How can a small helical protein cover a surface that is both oily and crowded with charge? This site on the sporulation protein YtxC sets tyrosines, leucines and a proline beside closely spaced acidic and basic side chains. Burying the nonpolar groups releases water favorably, but each polar group buried with them needs a new partner.

The target sequence: MIAIHFEEERDCKQLYELLREYIERYADLGLGGKVESNGVETILLDYTNKQVSFYDSFHPLLSSVLTEHVIKTREDDWLLDIIESMFYFTDEEEQQQILMIARSILEGDRNDLPSLVPFFNRYAYIYEAFANSLEEETNFYYDPFLTFRLRDYGEMLIDCVEIAIDEYMLEQEYQNMIEDFRQYVQTKPSKYNEIYVVHDGTFSFYDQHFRKLAKDEVLFHLQEELIFEHSIELEEMVISPLVSMVPNIVHVFSDQPDHGVVVTIQAIFQERMKLYPYHHYEKKRLE

The starting minibinder, 63 residues long: MSSEESQKTFVAFFMQIGSLEIRIDRLEESGNGDEEQIEELKEELEEVEEELAEFIIEMAKER

Computed backbone of the complex, before any changes:
């Protein structure tokens, strides 16, 4: 028999309902057990199947359900506490933006971030902590366990928030660039009436007569104050040269409307930008 | 199948189910979650639970 003891009535009730749902789901398959609760502070679990080992079935099930409950009920609050108390972000809107980035990292949705992603398999870490503390005959104290046995998880959350803050700051810098470039194109004299941007794996520029601009011609217009992407070669830049030319109309031919460069051109030039499928370029080239 | 291999298989299924349940819950709570994404995750969860049920049935036959 396993007895789980709670300091919070809410955890006891919520975890009892979750355990009951999972046990009922698998009862017809013979993985069932008995779950009882006083609804306030204790859950009693009794594994009743003698044909399948407790450690082969019920132990993994119980460990997984406890892990799910911790993440669903505590992770956001712990992340928010770290954001506010350790890193001093007190604005609710900023806190929510950082939280959403942190959640994306923990769920494995940020493959574009540094190779620290493998360290954020937090489900497995919490699972192993529960699994190592549960035996067939156990008095389990939920709240002390969260405090003393999930230290590595707490350290993971801190590392996650640090990465999320760095990403948040980069996103703010990107938005500031968009606004600065919008102001530049609104206030500076146009050097070309129309520019055509062709995207077929790389980006090429054409003038209003549909003549391809050589890289020298593109770089001639480049304004040093508009260089944002210091880590790439000047000849590979797309956004800064385009903004420096201040076109009244930008025609973009691309089959990837979600490409980062295409989205950025749209954000800067707004209604000045027109997007076409790539095959429209092929048709126009032949004219 | 050995008891150790069986345990590892159960562990893998329950971890996958738990992770999917967390993702679904978070998207539904936001109220701004993509309904197509939520439906895809629920279909994946259903598929994993069906695979678990088949595994349990297969284990019972080996006894």
């Amino acid at each position: 028999m396993i007895a789980i003891h709670f300091e919070e009535e809410r955890d006891c009730k919520q975890l009892y309902e979750l355990l009951r749902e999972y046990i009922e789901r698998y009862a017809d398959l013979g993985l069932g057990g008995k779950v009882e609760s006083n609804g306030v502070e204790t859950i009693l679990l009794d594994y009743t199947n003698k044909q399948v080992s407790f450690y082969d079935s019920f132990h993994p099930l119980l460990s997984s359900v406890l892990t799910e409950h911790v993440i669903k009920t505590r992770e956001d609050d712990w992340l928010l506490d770290i954001i506010e108390s350790m890193f001093y972000f007190t604005d609710e809107e900023e806190q929510q933006q950082i939280l959403m980035i942190a959640r994306s990292i923990l769920e494995g949705d940020r493959n574009d971030l540094p190779s620290l992603v493998p360290f954020f398999n937090r489900y497995a870490y919490i699972y192993e902590a529960f699994a190592n503390s549960l035996e067939e005959e156990t008095n389990f104290y939920y709240d002390p366990f969260l405090t003393f046995r999930l230290r590595d998880y707490g350290e993971m959350l801190i590392d996650c928030v640090e990465i999320a803050i760095d990403e948040y700051m980069l996103e703010q810098e990107y938005q500031n660039m968009i606004e600065d470039f919008r102001q530049y194109v609104q206030t500076k004299p146009s050097k070309y009436n129309e520019i055509y941007v062709v995207h077929d794996g790389t980006f090429s520029f054409y003038d209003q007569h549909f003549r391809k601009l050589a890289k020298d011609e593109v770089l001639f217009h480049l304004q040093e104050e508009l260089i944002f992407e210091h880590s790439i070669e000047l000849e590979e830049m797309v956004i800064s040269p385009l903004v420096s030319m201040v076109p009244n109309i930008v025609h973009v031919f691309s089959d990837q409307p979600d490409h980062g460069v295409v989205v950025t051109i749209q954000a800067i030039f707004q209604e000045r930008m027109k997007l076409y499928p790539y095959h429209h370029y092929e048709k126009k080239r032949l004219e | 199948m050995s008891s150790e291999e069986s345990q590892k298989t159960f562990v893998a299924f329950f971890m996958q189910i738990g992770s999917l349940e967390i993702r679904i819950d978070r998207l539904e709570e936001s109220g701004n979650g993509d309904e197509e994404q939520i439906e895809e995750l629920k279909e994946e969860l259903e598929e994993v639970e069906e695979e678990l049920a088949e595994f349990i049935i297969e284990m019972a036959k080996e006894r």

All structures and binding effects here come from computer modelling, not measurement. Each design is compared with the template, the best binder so far.

How does R26S rate as a change to binding?

Prediction: Harmful, most likely. On the binder's first helix, Arg26 forms salt bridges with target Glu75, Asp76 and Glu107. Serine is short and uncharged, and losing those bridges apparently outweighs any relief from repulsion by the target's nearby Arg103 and Arg122.

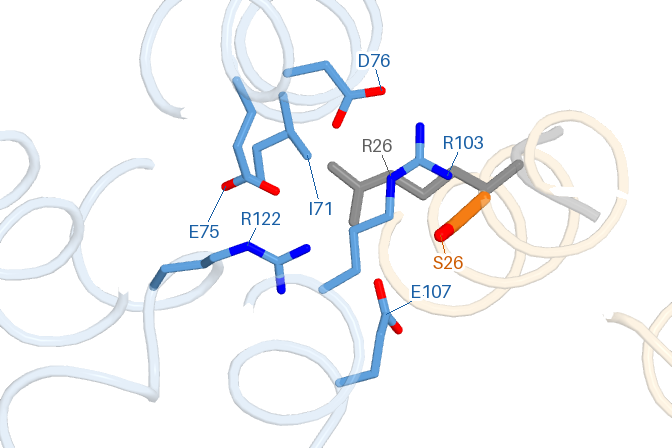
R26S, with the old side chain gray, the new one orange, and target residues including Glu75, Asp76 and Glu107 blue. The close-ups each come from a single predicted structure, whose polar contacts are dashed; the description keeps to bonds found in a majority of the models.

If R23Y were the only difference from the template, would binding remain the same?

Prediction: No, it would fall sharply. Binder Arg23 rests against target Glu107 and pairs with Asp109. Tyrosine cannot supply that positive charge, a plausible cause, although this design yields no reliable pose to inspect.

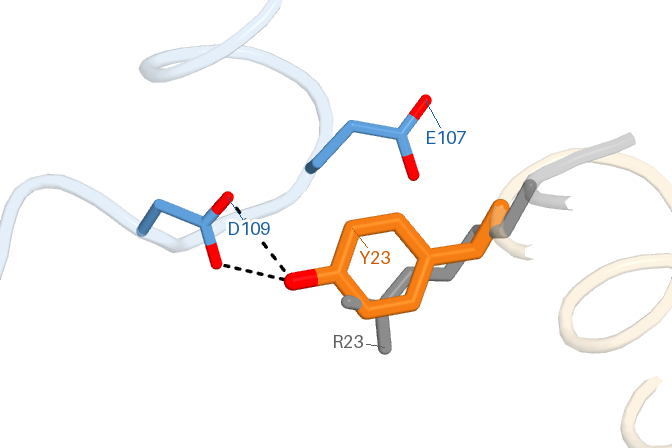
R23Y beside target Glu107 and Asp109.

Does Q7I tend to improve or spoil binding?

Prediction: It tends to spoil it badly. Near the start of the first helix, binder Gln7 hydrogen-bonds to the backbone of target Tyr55 and lies against Tyr55 and Asp56. Isoleucine keeps only the Asp56 contact, suggesting that the hydrogen bond matters.

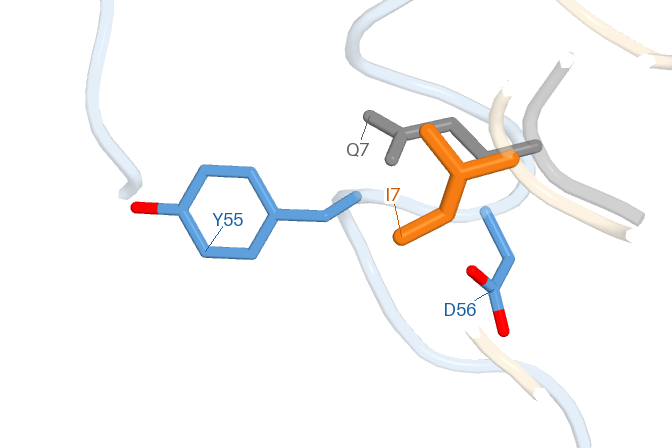
Q7I beside target Tyr55 and Asp56.

Is Q7F+I22W likely to hurt the interaction?

Prediction: Yes, severely. Phenylalanine cannot make binder Gln7's hydrogen bond, and tryptophan may crowd the space Ile22 fills among target Glu68, Ile71, Lys72 and Tyr123. The binder cannot be placed with confidence, and neither swap can be blamed alone.

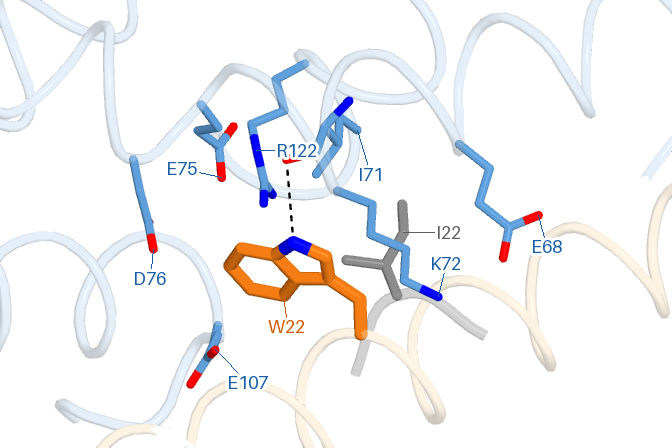
I22W near target Glu68, Ile71 and Lys72.

Does M15Y strengthen binding?

Prediction: No, binding gets weaker. Tyrosine meets target Tyr123, Ala124 and Tyr127, just as methionine does, but binder Gln7 and Phe10 lose some packing. Perhaps the rigid ring unsettles the helix where a flexible chain can adapt.

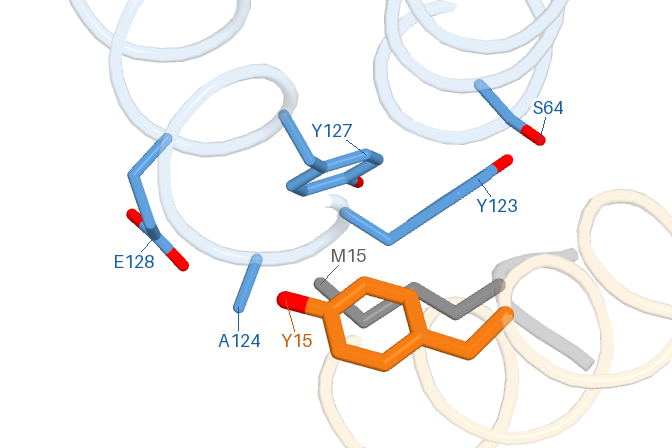
M15Y with target Tyr123, Ala124 and Tyr127.

How does G18E+D25E rate as a modification?

Prediction: Very harmful, most likely. Binder Gly18 only grazes target Ser64, Glu68 and Tyr123, while binder Asp25 leans on target Lys72. Glutamate at 18 would add bulk and negative charge near Glu68, but with paired swaps and no dependable pose, that explanation is tentative.

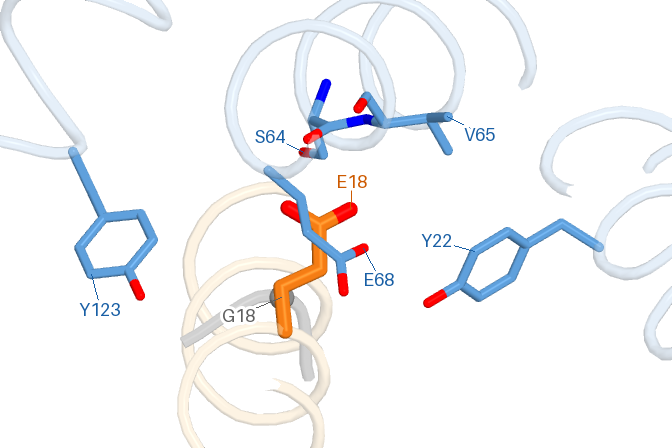
G18E among target Ser64, Glu68 and Tyr123.

If only F14Y+M15G set a design apart from the template, would binding hold steady?

Prediction: No, it would decrease. The binder's ring at 14 keeps target Pro60 and Leu61 but trades Tyr26 for Tyr127. Glycine gives up the packing of binder Met15 and generally destabilizes helices. Binder Ser3 also loses its hydrogen bond to target Asp56. Either swap could be responsible.

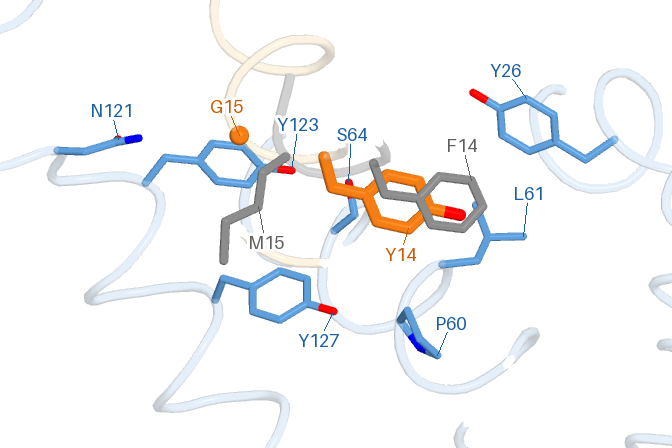
F14Y+M15G with target Tyr26, Pro60, Leu61, Tyr123 and Tyr127.

Would L52A tend to improve binding or spoil it?

Prediction: It would spoil it considerably. From the binder's second helix, Leu52 presses on target Tyr26, whereas alanine makes no lasting contact. Binder Phe10 and Ile56 also lose target Leu31, so the leucine seems to support a wider hydrophobic cluster.

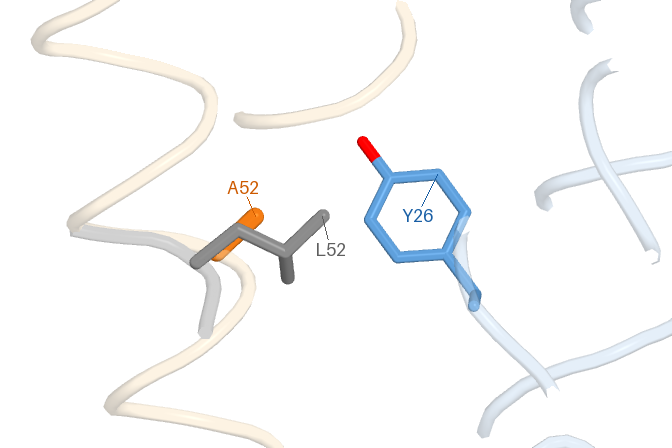
L52A beside target Tyr26.

Should S3R+R26Y be expected to hurt the interaction?

Prediction: Yes, it likely hurts. Binder Arg3 turns a hydrogen bond with target Asp56 into a salt bridge. Tyrosine at binder position 26 hydrogen-bonds to target Asp109 but forfeits the bridges to Glu75, Asp76 and Glu107. As with R26S, their loss is a plausible cost.

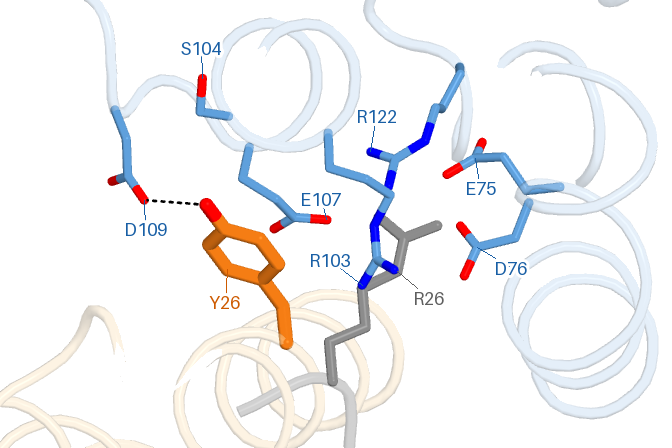
R26Y near target Glu75, Asp76, Arg103, Glu107 and Asp109.

Does S19Q make binding stronger?

Prediction: No, it stays about the same. Binder Ser19 hardly reaches target Tyr123, while glutamine settles against it. Binder Glu29 gains a salt bridge with target Arg103 but also nears the like-charged Asp76. With no clear net gain, the starting binder remains the template.

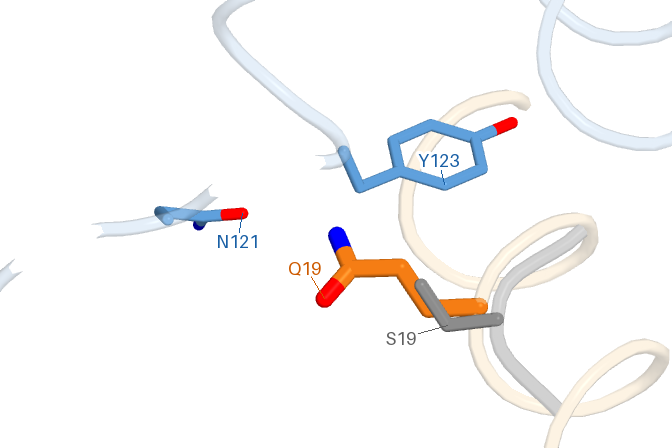
S19Q beside target Asn121 and Tyr123.

How should F10Y+E49F be rated for binding?

Prediction: Very harmful, most likely. Tyrosine at binder position 10 hydrogen-bonds to the backbone of target Asp56 and leaves Leu31 and Ser57 for Pro60, while binder Ser3 and Gln7 lose their hydrogen bonds. On the second helix, Phe49 replaces a salt bridge to target Arg25 with packing, though binder Glu46 takes over that bridge. The new contacts apparently fail to repay the losses.

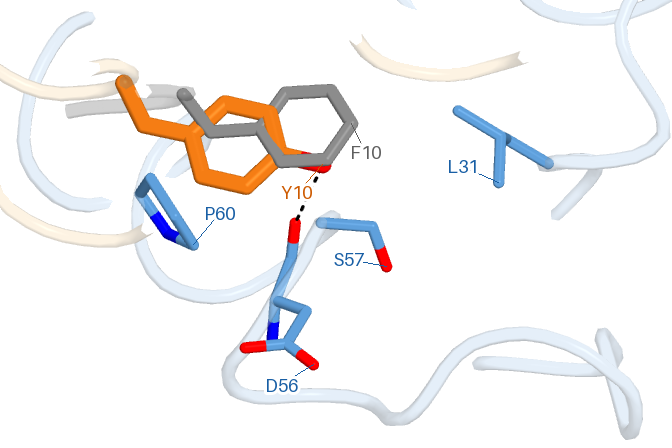
F10Y with target Leu31, Asp56, Ser57 and Pro60.

With S19L+M59V as the only change, would binding remain the same?

Prediction: No, it would increase. Binder Leu19 sits against target Tyr123, and Val59, on the second helix, against target Val52, where the old side chains only brush past. Added hydrophobic burial probably helps, though neither swap is tested alone. This design becomes the template.

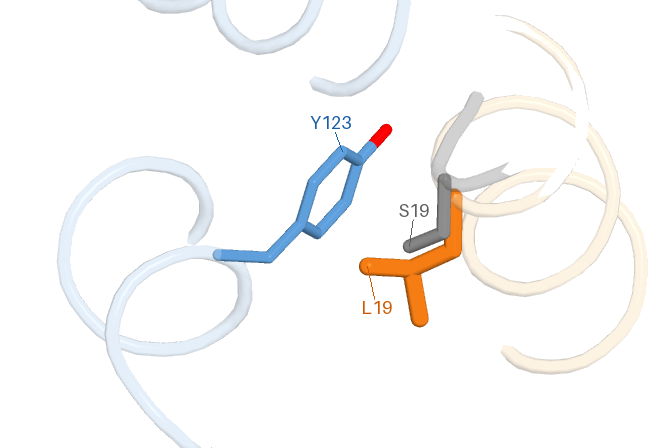
S19L beside target Tyr123.

Is I17L+R63M apt to improve or spoil binding?

Prediction: It tends to spoil it. Binder Ile17 nestles against target Tyr22, but leucine, branched differently, loses that contact and merely skims Tyr26. At the binder's tail, Met63 keeps arginine's contact with target Gln51 and adds Val52. The lost Tyr22 packing may count for more.

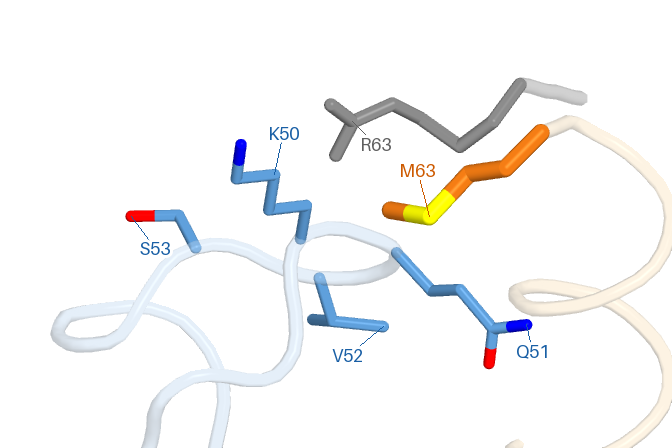
R63M near target Gln51 and Val52.

Is S3N+Q7F likely to damage the interaction?

Prediction: Yes, greatly. Binder Asn3 drops serine's hydrogen bond to target Asp56. Binder Phe7 still touches target Tyr55 and Asp56 but cannot bond to the backbone. Packing alone appears insufficient at this end of the helix.

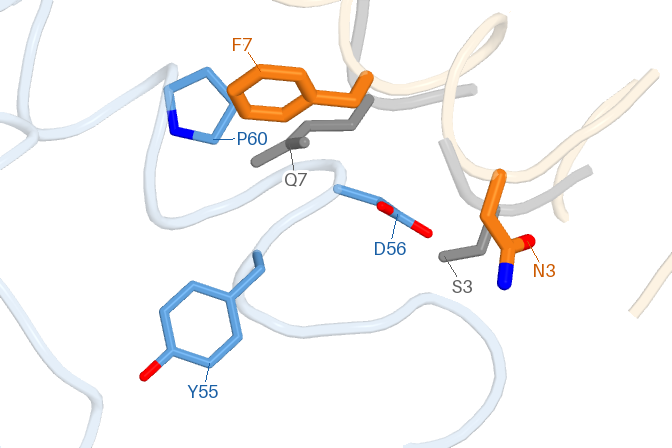
S3N+Q7F with target Tyr55, Asp56 and Pro60.

Does Q7R strengthen the binder's hold on the target?

Prediction: Yes, it strengthens binding. Unlike isoleucine or phenylalanine, arginine preserves the hydrogen bond to the backbone of target Tyr55. Its charge may also suit neighboring Asp56, although no salt bridge appears there. Farther along, binder Glu21 gains a bridge to target Lys72, and binder Ala60 meets target Gly30. The swap joins the template.

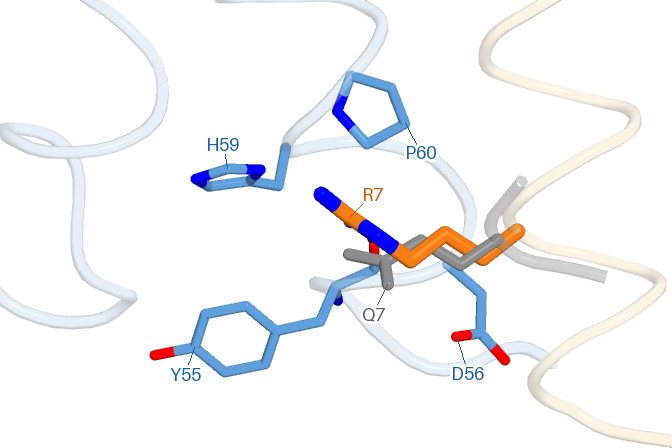
Q7R with target Tyr55, Asp56, His59 and Pro60.

How does F14Y+R26F rate against this template?

Prediction: Very harmful, most likely. Binder Tyr14 loses phenylalanine's seat on target Tyr26, Pro60 and Leu61, and binder Phe26 offers no stable contact in place of the bridges to target Glu75 and Asp76. The binder shifts, and its Arg7 hydrogen bond breaks, perhaps because two anchors are disturbed together.

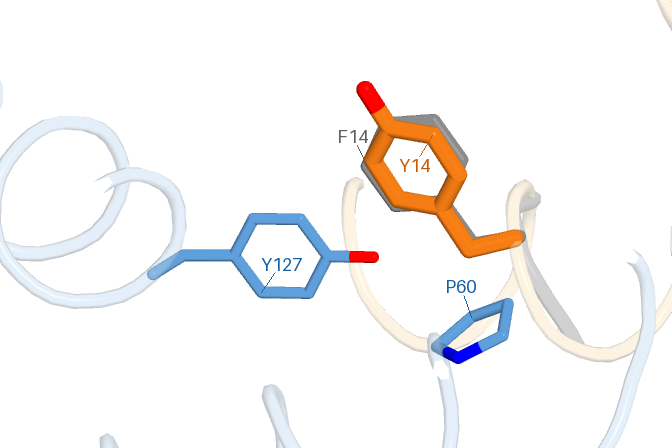
F14Y near target Pro60 and Tyr127, with the old binder overlaid on the new pose.

If F10N+E21D were the only difference, would binding be unchanged?

Prediction: No, it would drop steeply. Binder Asn10 exchanges phenylalanine's packing against target Val52, Asp56 and Ser57 for a hydrogen bond to the Asp56 backbone. Binder Asp21 keeps glutamate's contacts with target Glu68 and Lys72, so the missing ring is the likelier, though unproven, cause.

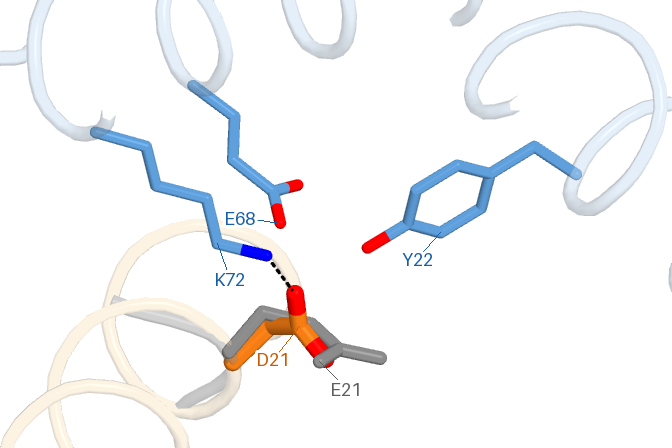
E21D with target Tyr22, Glu68 and Lys72.

Which design comes out best overall?

The binder carrying Q7R+S19L+M59V is predicted to bind far better than the start, with a confidently modelled interface.

Its sequence: MSSEESRKTFVAFFMQIGLLEIRIDRLEESGNGDEEQIEELKEELEEVEEELAEFIIEVAKER

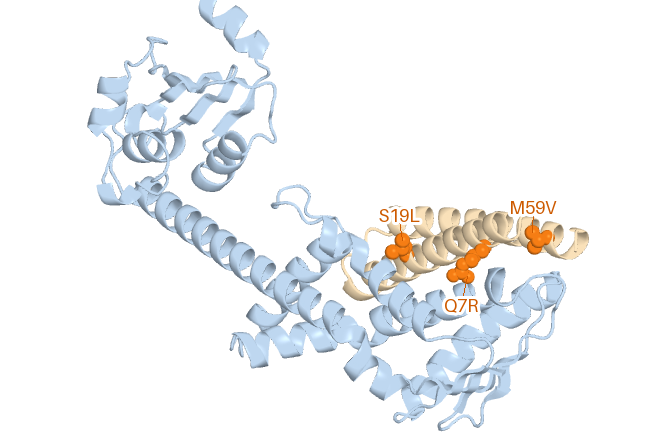
The final complex, with the target pale blue, the binder pale orange, and the side chains changed by Q7R+S19L+M59V as orange spheres.

What does this target want from a binder?

The predictions favor a hydrophobic middle held between polar anchors. At one end of the first helix, position 7 needs a hydrogen-bond donor for the backbone of target Tyr55, with arginine preferred to glutamine. At the other, binder Arg23 and Arg26 supply positive charge for target Asp109, Glu75 and Asp76.

Between them, single swaps support a flexible methionine at binder position 15 and a leucine at 52. Paired swaps suggest, less directly, keeping the binder's Phe10, Phe14, Ile17, Ile22 and small Gly18, and adding Leu19 with Val59.

The predictions argue against neutralizing the arginines at 23 and 26, putting a nonpolar residue at 7, or trimming the hydrophobic side chains that already fit. Extra aromatic bulk is no shortcut either: every design that introduces phenylalanine, tyrosine or tryptophan is predicted to bind more weakly than its template.